A binder at this site on Migration and invasion enhancer 1 faced a problem of mixed chemistry. Helices and loops presented hydrophobic side chains, charges of both signs and exposed backbone, so the binder had to cover nonpolar surface without stranding polar groups away from water or a partner.

The target sequence was: MVKVEVEYCGTCNFSGQCQLLRQFLLASNPDLEVSCRQGRRGSFEVAIDGQLVHSKLSSLAFPQHASVLDQVQRAQRGESVNTVREEPIKDCILM

The starting nanobody (VHH) was: ELQLVESGGGLVQAGGSLTVSCAASGFTENVILSGWSRQAPGKERELVAGIYKDGETFYADTVKGRFTISRDNAKNTLYLQMNSLKPEDTAMYYCARETYSPRDGYNYIQWGQGTQVTVSG

A model of the two together, with the target as the first chain:
């Protein structure tokens, strides 16, 4: 069983961010184990089966949900996981 | 509409100094954090520095001791003072502002368009 663990900053109010990712992953994989745990200030650290795939502490960015799903699916196939893609820099500027 | 506009990038010799700025247009409540990230060609975006609403700062190990983040809340402007610059500091530098939305129950992060810093030598 693949387990997704997210460490998030409670004082930064990232619990909602974690719940959105959790809901996204469970929509495709209802049996997936996804946990959200409060931890270090500034954190939003996503690990799949103990392997870190995204670090907001290292990048300041949130992860792309679809890329996290791609890595979950790799883990479900017994493949190694890779760093996920970050949310792109954009976009309100076009208004 | 809120916009983040970086300025102050340019070409600088190794060992030199440069200040980049990020002006925010408009006003925001519930700001959690303001910060700088950078991205060199072919590399992942990486944290440079951040400053929380309460004034606590943090830095990537690669810039600690050389870079200083600061802000002027009256001018709605974020600064990054970069000293002892190295060729490996060459990157597009992006400012970010993170706000909490009580309505949506989660945080937004807004990025600027970036300012290029190039360190020669």
């Amino acid at each position: 069983m693949v387990k997704v663990e997210v460490e998030y900053c409670g004082t930064c109010n990232f619990s909602g961010q974690c719940q959105l990712l959790r809901q996204f992953l469970l929509a495709s994989n209802p049996d997936l184990e996804v946990s959200c745990r409060q931890g270090r200030r500034g954190s939003f650290e996503v690990a799949i089966d103990g392997q870190l795939v995204h670090s907001k502490l290292s990048s300041l960015a949130f992860p792309q949900h679809a890329s996290v799903l791609d890595q979950v699916q790799r883990a479900q196939r017994g493949e190694s996981v890779n760093t996920v893609r970050e949310e792109p820099i954009k976009d309100c500027i076009l208004m | 509409e809120l916009q983040l506009v970086e300025s102050g990038g340019g070409l600088v010799q190794a060992g030199g100094s440069l200040t980049v700025s990020c002006a925010a247009s408009g006003f925001t409540e519930n700001v959690i954090l303001s910060g700088w990230s950078r991205q060199a060609p072919g590399k992942e975006r990486e944290l440079v520095a951040g400053i929380y609403k309460d004034g606590e700062t943090f830095y990537a190990d690669t810039v600690k001791g050389r870079f200083t983040i600061s802000r002027d809340n009256a001018k709605n402007t974020l600064y990054l003072q970069m000293n002892s610059l190295k060729p490996e500091d060459t990157a597009m530098y992006y400012c970010a502002r993170e706000t909490y939305s009580p309505r949506d129950g989660y945080n937004y992060i807004q990025w600027g368009q970036g300012t290029q810093v190039t360190v020669s030598g």

All structures and binding outcomes here were computed, with no measured affinities to support them. Numbering runs sequentially along each chain, not by an antibody scheme, and residues belong to the binder unless assigned to the target. Each variant was built from and compared with the incumbent, the best design to that point.

## Variant 1: position 54

D54->Y was predicted to diminish binding sharply. In CDR2, D54 had formed a salt bridge with target R41, which a neutral tyrosine could not reproduce. The variant could not be placed reliably on the target, so the lost charge pair was a likely but unconfirmed cause.

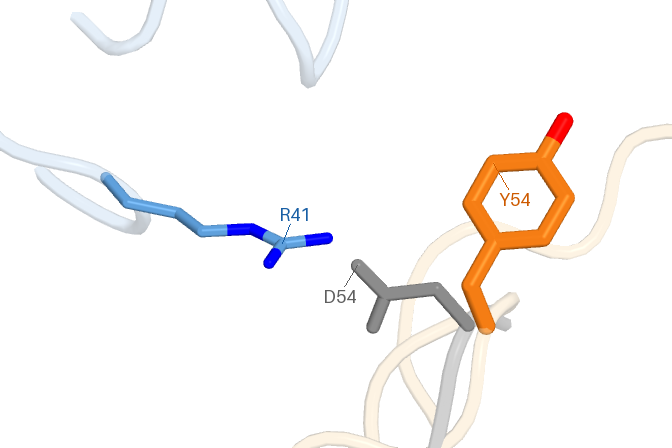
D54->Y is overlaid on the incumbent's pose near target R41, with the old side chain gray, the new one orange and the target blue. These views use one predicted model apiece and draw its polar contacts as dashes; only those that persist from model to model count as bonds in the text.

## Variant 2: positions 105 and 107

G105->D + N107->L ranked worse. Within CDR3, G105 had made no consistent contact, whereas N107 had hydrogen-bonded to the backbone of target C12, rested against target F14 and bonded through its own backbone to target Q17. Leucine lacks a hydrogen-bonding side chain, but with the pose uncertain, this pair alone could not assign blame.

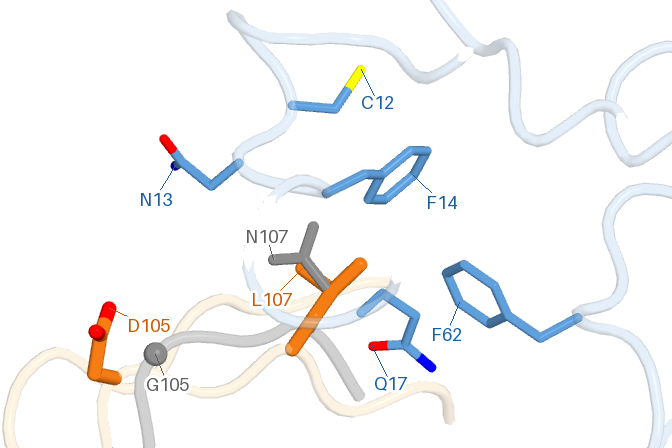
G105->D + N107->L is overlaid on the incumbent's pose beside target C12, F14 and Q17.

## Variant 3: position 33

L33->Y was inferior by the score. L33 in CDR1 had only grazed target L60. A larger, more polar ring may have fitted poorly there, although no dependable pose was available to show it.

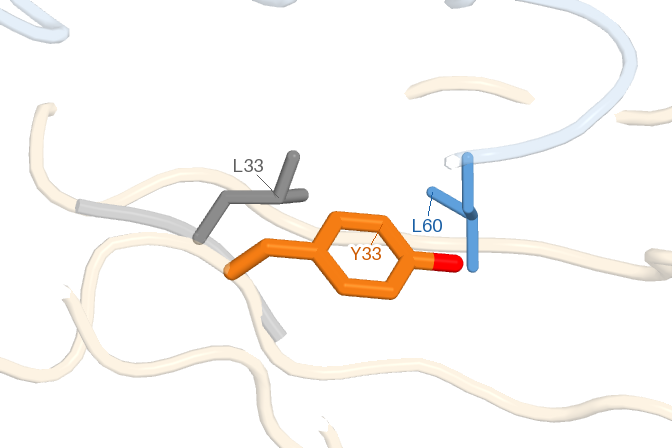
L33->Y is shown with target L60.

## Variant 4: position 109

I109->L left the ranking essentially unchanged and was not kept. In CDR3, isoleucine had touched target L60 and F62, and leucine retained only the latter. The S37 hydrogen bond to the backbone of target S59 and the L47 contact with target S58 also disappeared, at no evident cost.

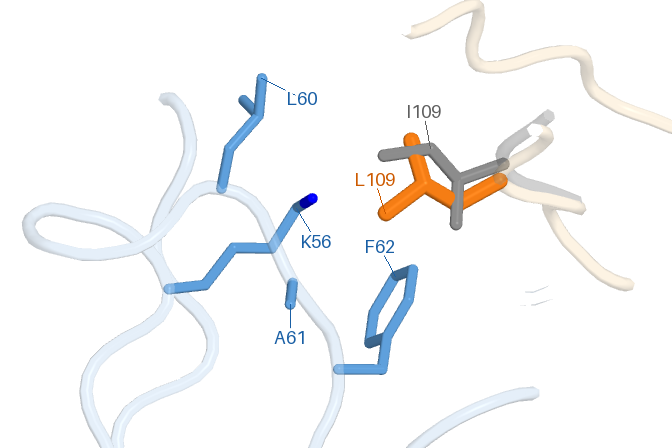
I109->L is shown among target K56, L60, A61 and F62.

## Variant 5: position 52

With Y52->S, the design ranked far worse. This CDR2 tyrosine had lain against target R41 and hydrogen-bonded to the backbone of target G42. Serine kept a hydroxyl but gave up the ring's reach and surface, a plausible explanation given that no trustworthy pose emerged to inspect.

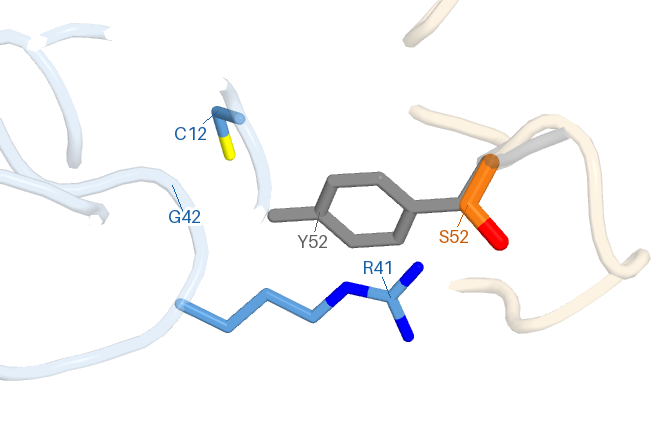
Y52->S is superimposed on the incumbent's pose near target C12, R41 and G42.

## Variant 6: position 98

E98->Q greatly diminished predicted binding. E98 in CDR3 had contacted target F14 and formed a salt bridge with target K56. The variant's placement was uncertain, but because glutamine is nearly the same size and uncharged, the result pointed to a need for the charge.

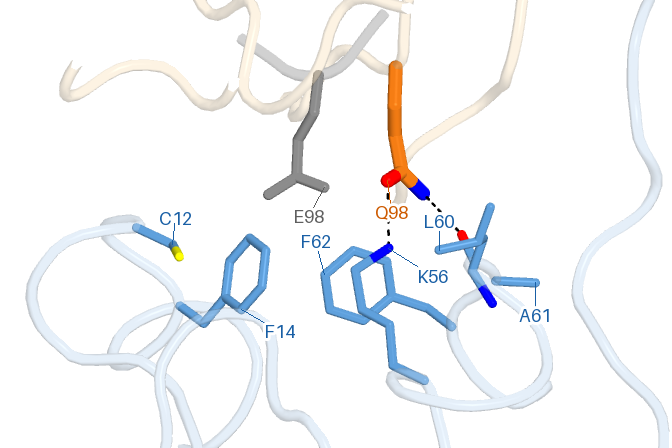
E98->Q is shown with target F14, K56 and F62.

## Variant 7: position 106

Y106->G ranked worse than the incumbent. The CDR3 tyrosine had covered G16, Q17 and L20 on a target helix. Glycine removed that side chain and may also have loosened the loop, though the complex was too uncertain to distinguish these effects.

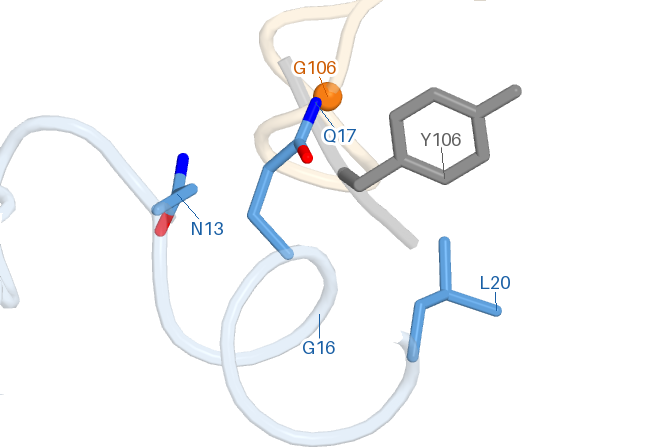
Y106->G appears beside target N13, G16, Q17 and L20.

## Variant 8: position 96

A96->V proved inferior by the score. At the base of CDR3, alanine had made only glancing contact with target L60. No reliable pose resulted, but the branched valine may have lacked room, since a light contact need not imply an empty pocket.

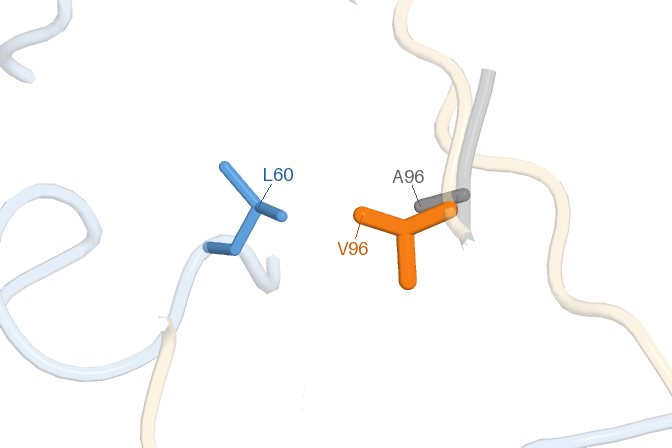
A96->V is overlaid on the incumbent's pose next to target L60.

## Variant 9: positions 52 and 98

Y52->Q + E98->W was predicted to diminish binding. It removed both the ring beside target R41 and the charge paired with target K56. Either loss could have mattered, and the variant had no well-defined pose. The former contacts did not explain why the penalty was milder than for E98->Q alone.

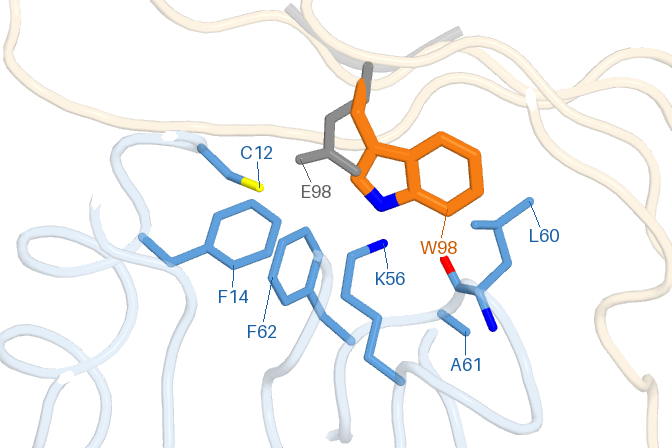
The E98->W change is overlaid on the incumbent's pose among target F14, K56 and F62.

## Variant 10: position 52

Y52->F was predicted to boost binding, and this variant replaced the starting design as incumbent. Phenylalanine gave up the hydrogen bond to target G42 but lay against both that residue and target R41, while E98 gained contact with target F62. Taken with the serine result, this suggested that the ring was the useful part of tyrosine.

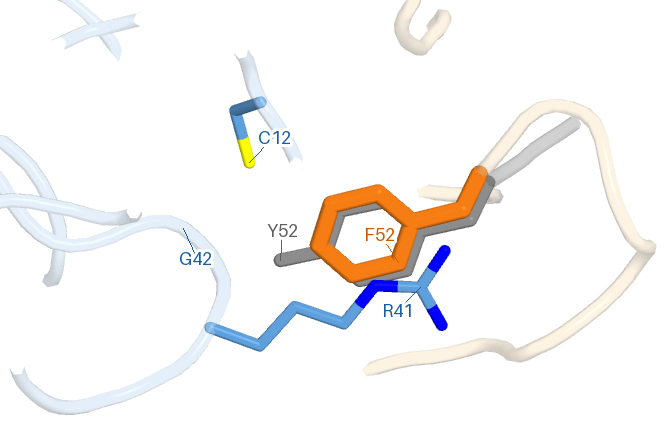
Y52->F is shown with target C12, R41 and G42.

## Variant 11: positions 56 and 106

E56->Y + Y106->M ranked far worse. E56 in CDR2 had touched target R41 and supplied a second salt bridge to it, while Y106 had rested on target Q17 and L20. Losing the acid, the ring or both could have been responsible, and no credible pose settled the matter.

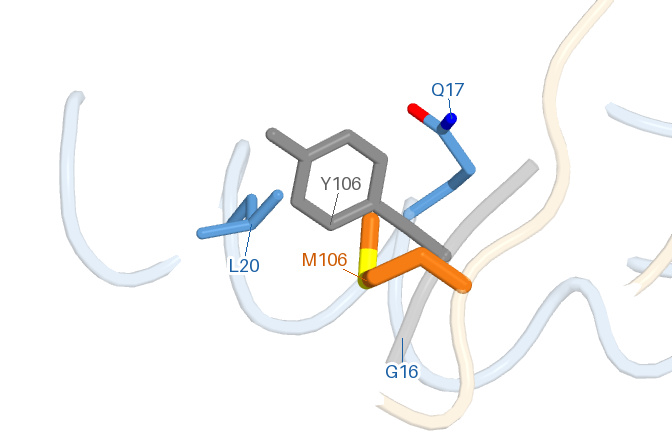
The Y106->M change appears beside target G16, Q17 and L20.

## Variant 12: position 100

Y100->R was markedly inferior by the score. The CDR3 tyrosine had sat against target N13, which arginine scarcely reached. L47 also lost contact with target S59, and Y106 with target Q17. A flexible cation seemed a poor substitute for a flat, neutral ring.

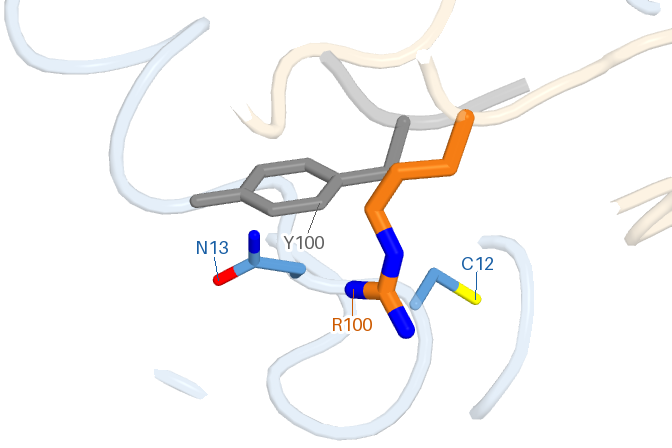
Y100->R is shown near target C12 and N13.

## Variant 13: position 105

G105->D ranked better and was carried forward alongside F52. Glycine had brushed target G16, and aspartate only brushed target G16 and Q17. Its neighbors, however, changed their bonding: Y106 and N107 gained hydrogen bonds to target Q17, and N107 switched from the backbone of target C12 to that of target N13.

The benefit was therefore probably indirect, perhaps through a less flexible loop. It also cast suspicion on N107->L in variant 2, although that design had still carried Y52.

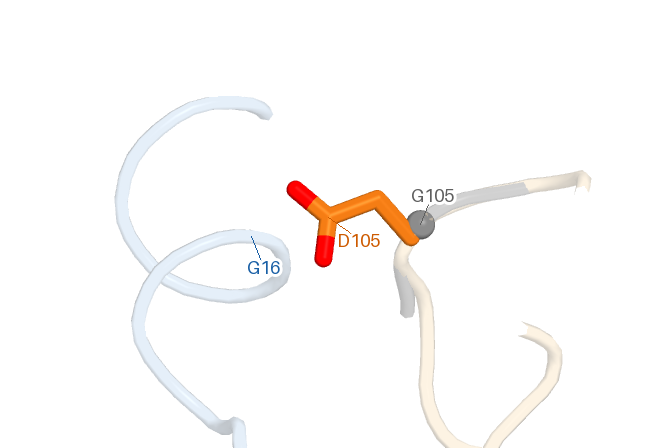
G105->D is shown next to target G16.

## Variant 14: position 32

I32->K ranked about level with the incumbent, which stayed in place. This CDR1 position exchanged contact with target C12 for a hydrogen bond to target N13. N107 regained its bond to the backbone of target C12, but E98 lost contact with target F62 and Y106 lost its bond to target Q17. The gains and losses apparently balanced.

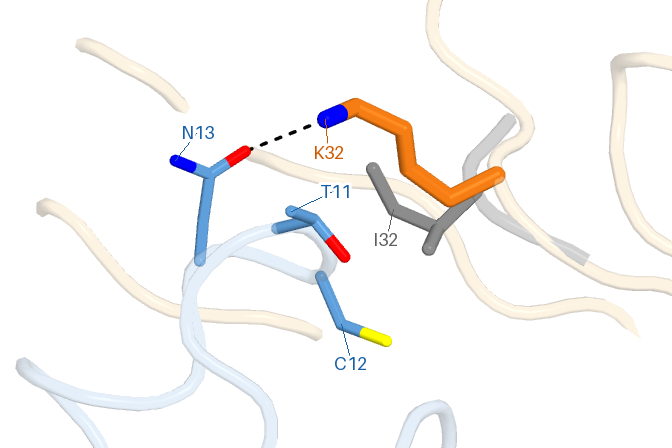
I32->K appears with target T11, C12 and N13.

## Variant 15: position 109

I109->Y diminished predicted binding. Isoleucine had contacted target A61 and F62, whereas tyrosine met target F62 and E87. E98 lost contact with target F62, and N107 traded hydrogen bonds to target N13 and Q17 for one to target C12. Since leucine had been tolerated, the extra bulk may have disturbed CDR3.

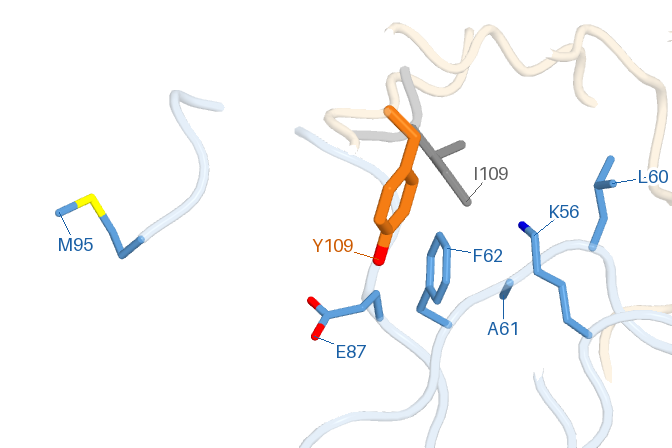
I109->Y is shown among target A61, F62 and E87.

## Variant 16: position 100

The Y100->H variant ranked worse. Histidine preserved the contact with target N13, although N107 again exchanged bonds to target N13 and Q17 for one to target C12. The milder penalty than with arginine suggested that a smaller, more polar ring could partly stand in for tyrosine.

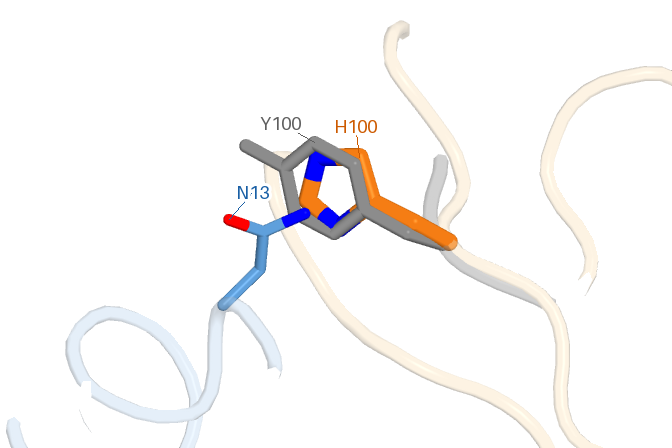
Y100->H is shown beside target N13.

## Variant 17: positions 32 and 109

I32->K + I109->T was superior by the score, and both changes were kept. K32 retained isoleucine's contact with target C12 and added a hydrogen bond to target N13. Where I109 had rested on target A61 and F62, T109 only skimmed target F62 and E87.

F52 gained contact with target C12, E98 packed against target K56, and N107 recovered its bond to the backbone of target C12. In exchange, Y106 and N107 each lost a hydrogen bond to target Q17, and N107 lost contact with target F62. Because I32->K alone had been neutral, the smaller threonine may have let its neighbors settle, but it was never tested without K32.

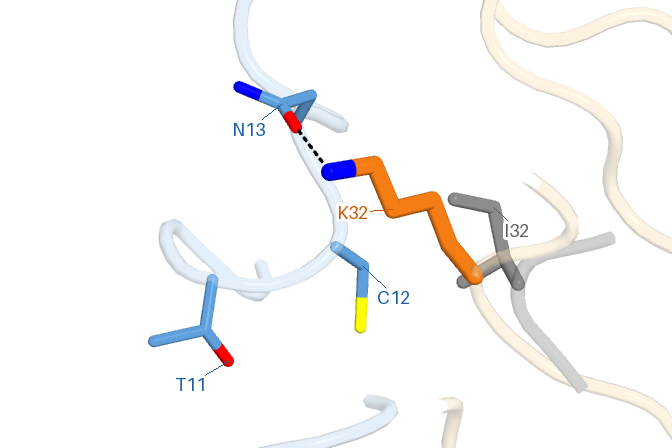
The I32->K change is shown with target T11, C12 and N13.

## What the target asked of a binder

Variant 17 was the best design overall. It carried I32->K + Y52->F + G105->D + I109->T, ranked far better than the start and had a confidently predicted interface.

Its sequence was: ELQLVESGGGLVQAGGSLTVSCAASGFTENVKLSGWSRQAPGKERELVAGIFKDGETFYADTVKGRFTISRDNAKNTLYLQMNSLKPEDTAMYYCARETYSPRDDYNYTQWGQGTQVTVSG

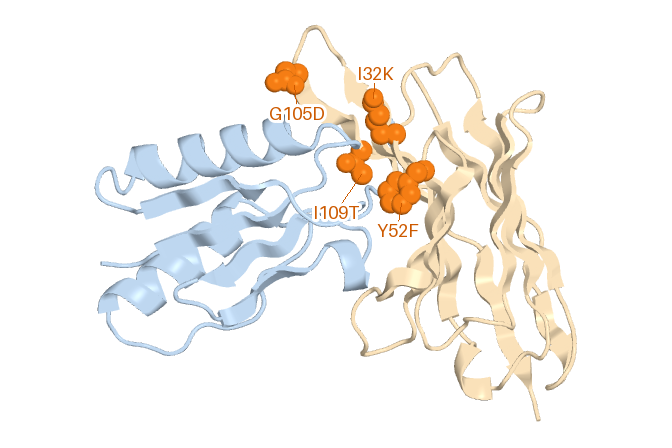
The final complex is shown with the target pale blue, the binder pale orange and the side chains that differ from the start as orange spheres.

The predictions favored acids facing the target's basic residues: D54 and probably E56 at target R41, and E98 at target K56. They also favored aromatic rings, with phenylalanine at 52 against target C12, R41 and G42, tyrosine at 100 against target N13, and tyrosine at 106 on target Q17 and L20. The preferred design used N107 to bond to the target backbone, aspartate at 105, and lysine at 32 paired with a small threonine at 109.

The framework carried the rest of the modelled interface, though it was never varied. S37 and L47 engaged target S58 to L60, R45 paired with target E86, Y94 and W111 covered target I89, and Q113 bonded to the backbone of target K90.

The predictions disfavored neutralizing position 54 or 98, stripping the ring from 52 or 106, putting arginine or histidine at 100, and adding bulk at 33, 96 or 109.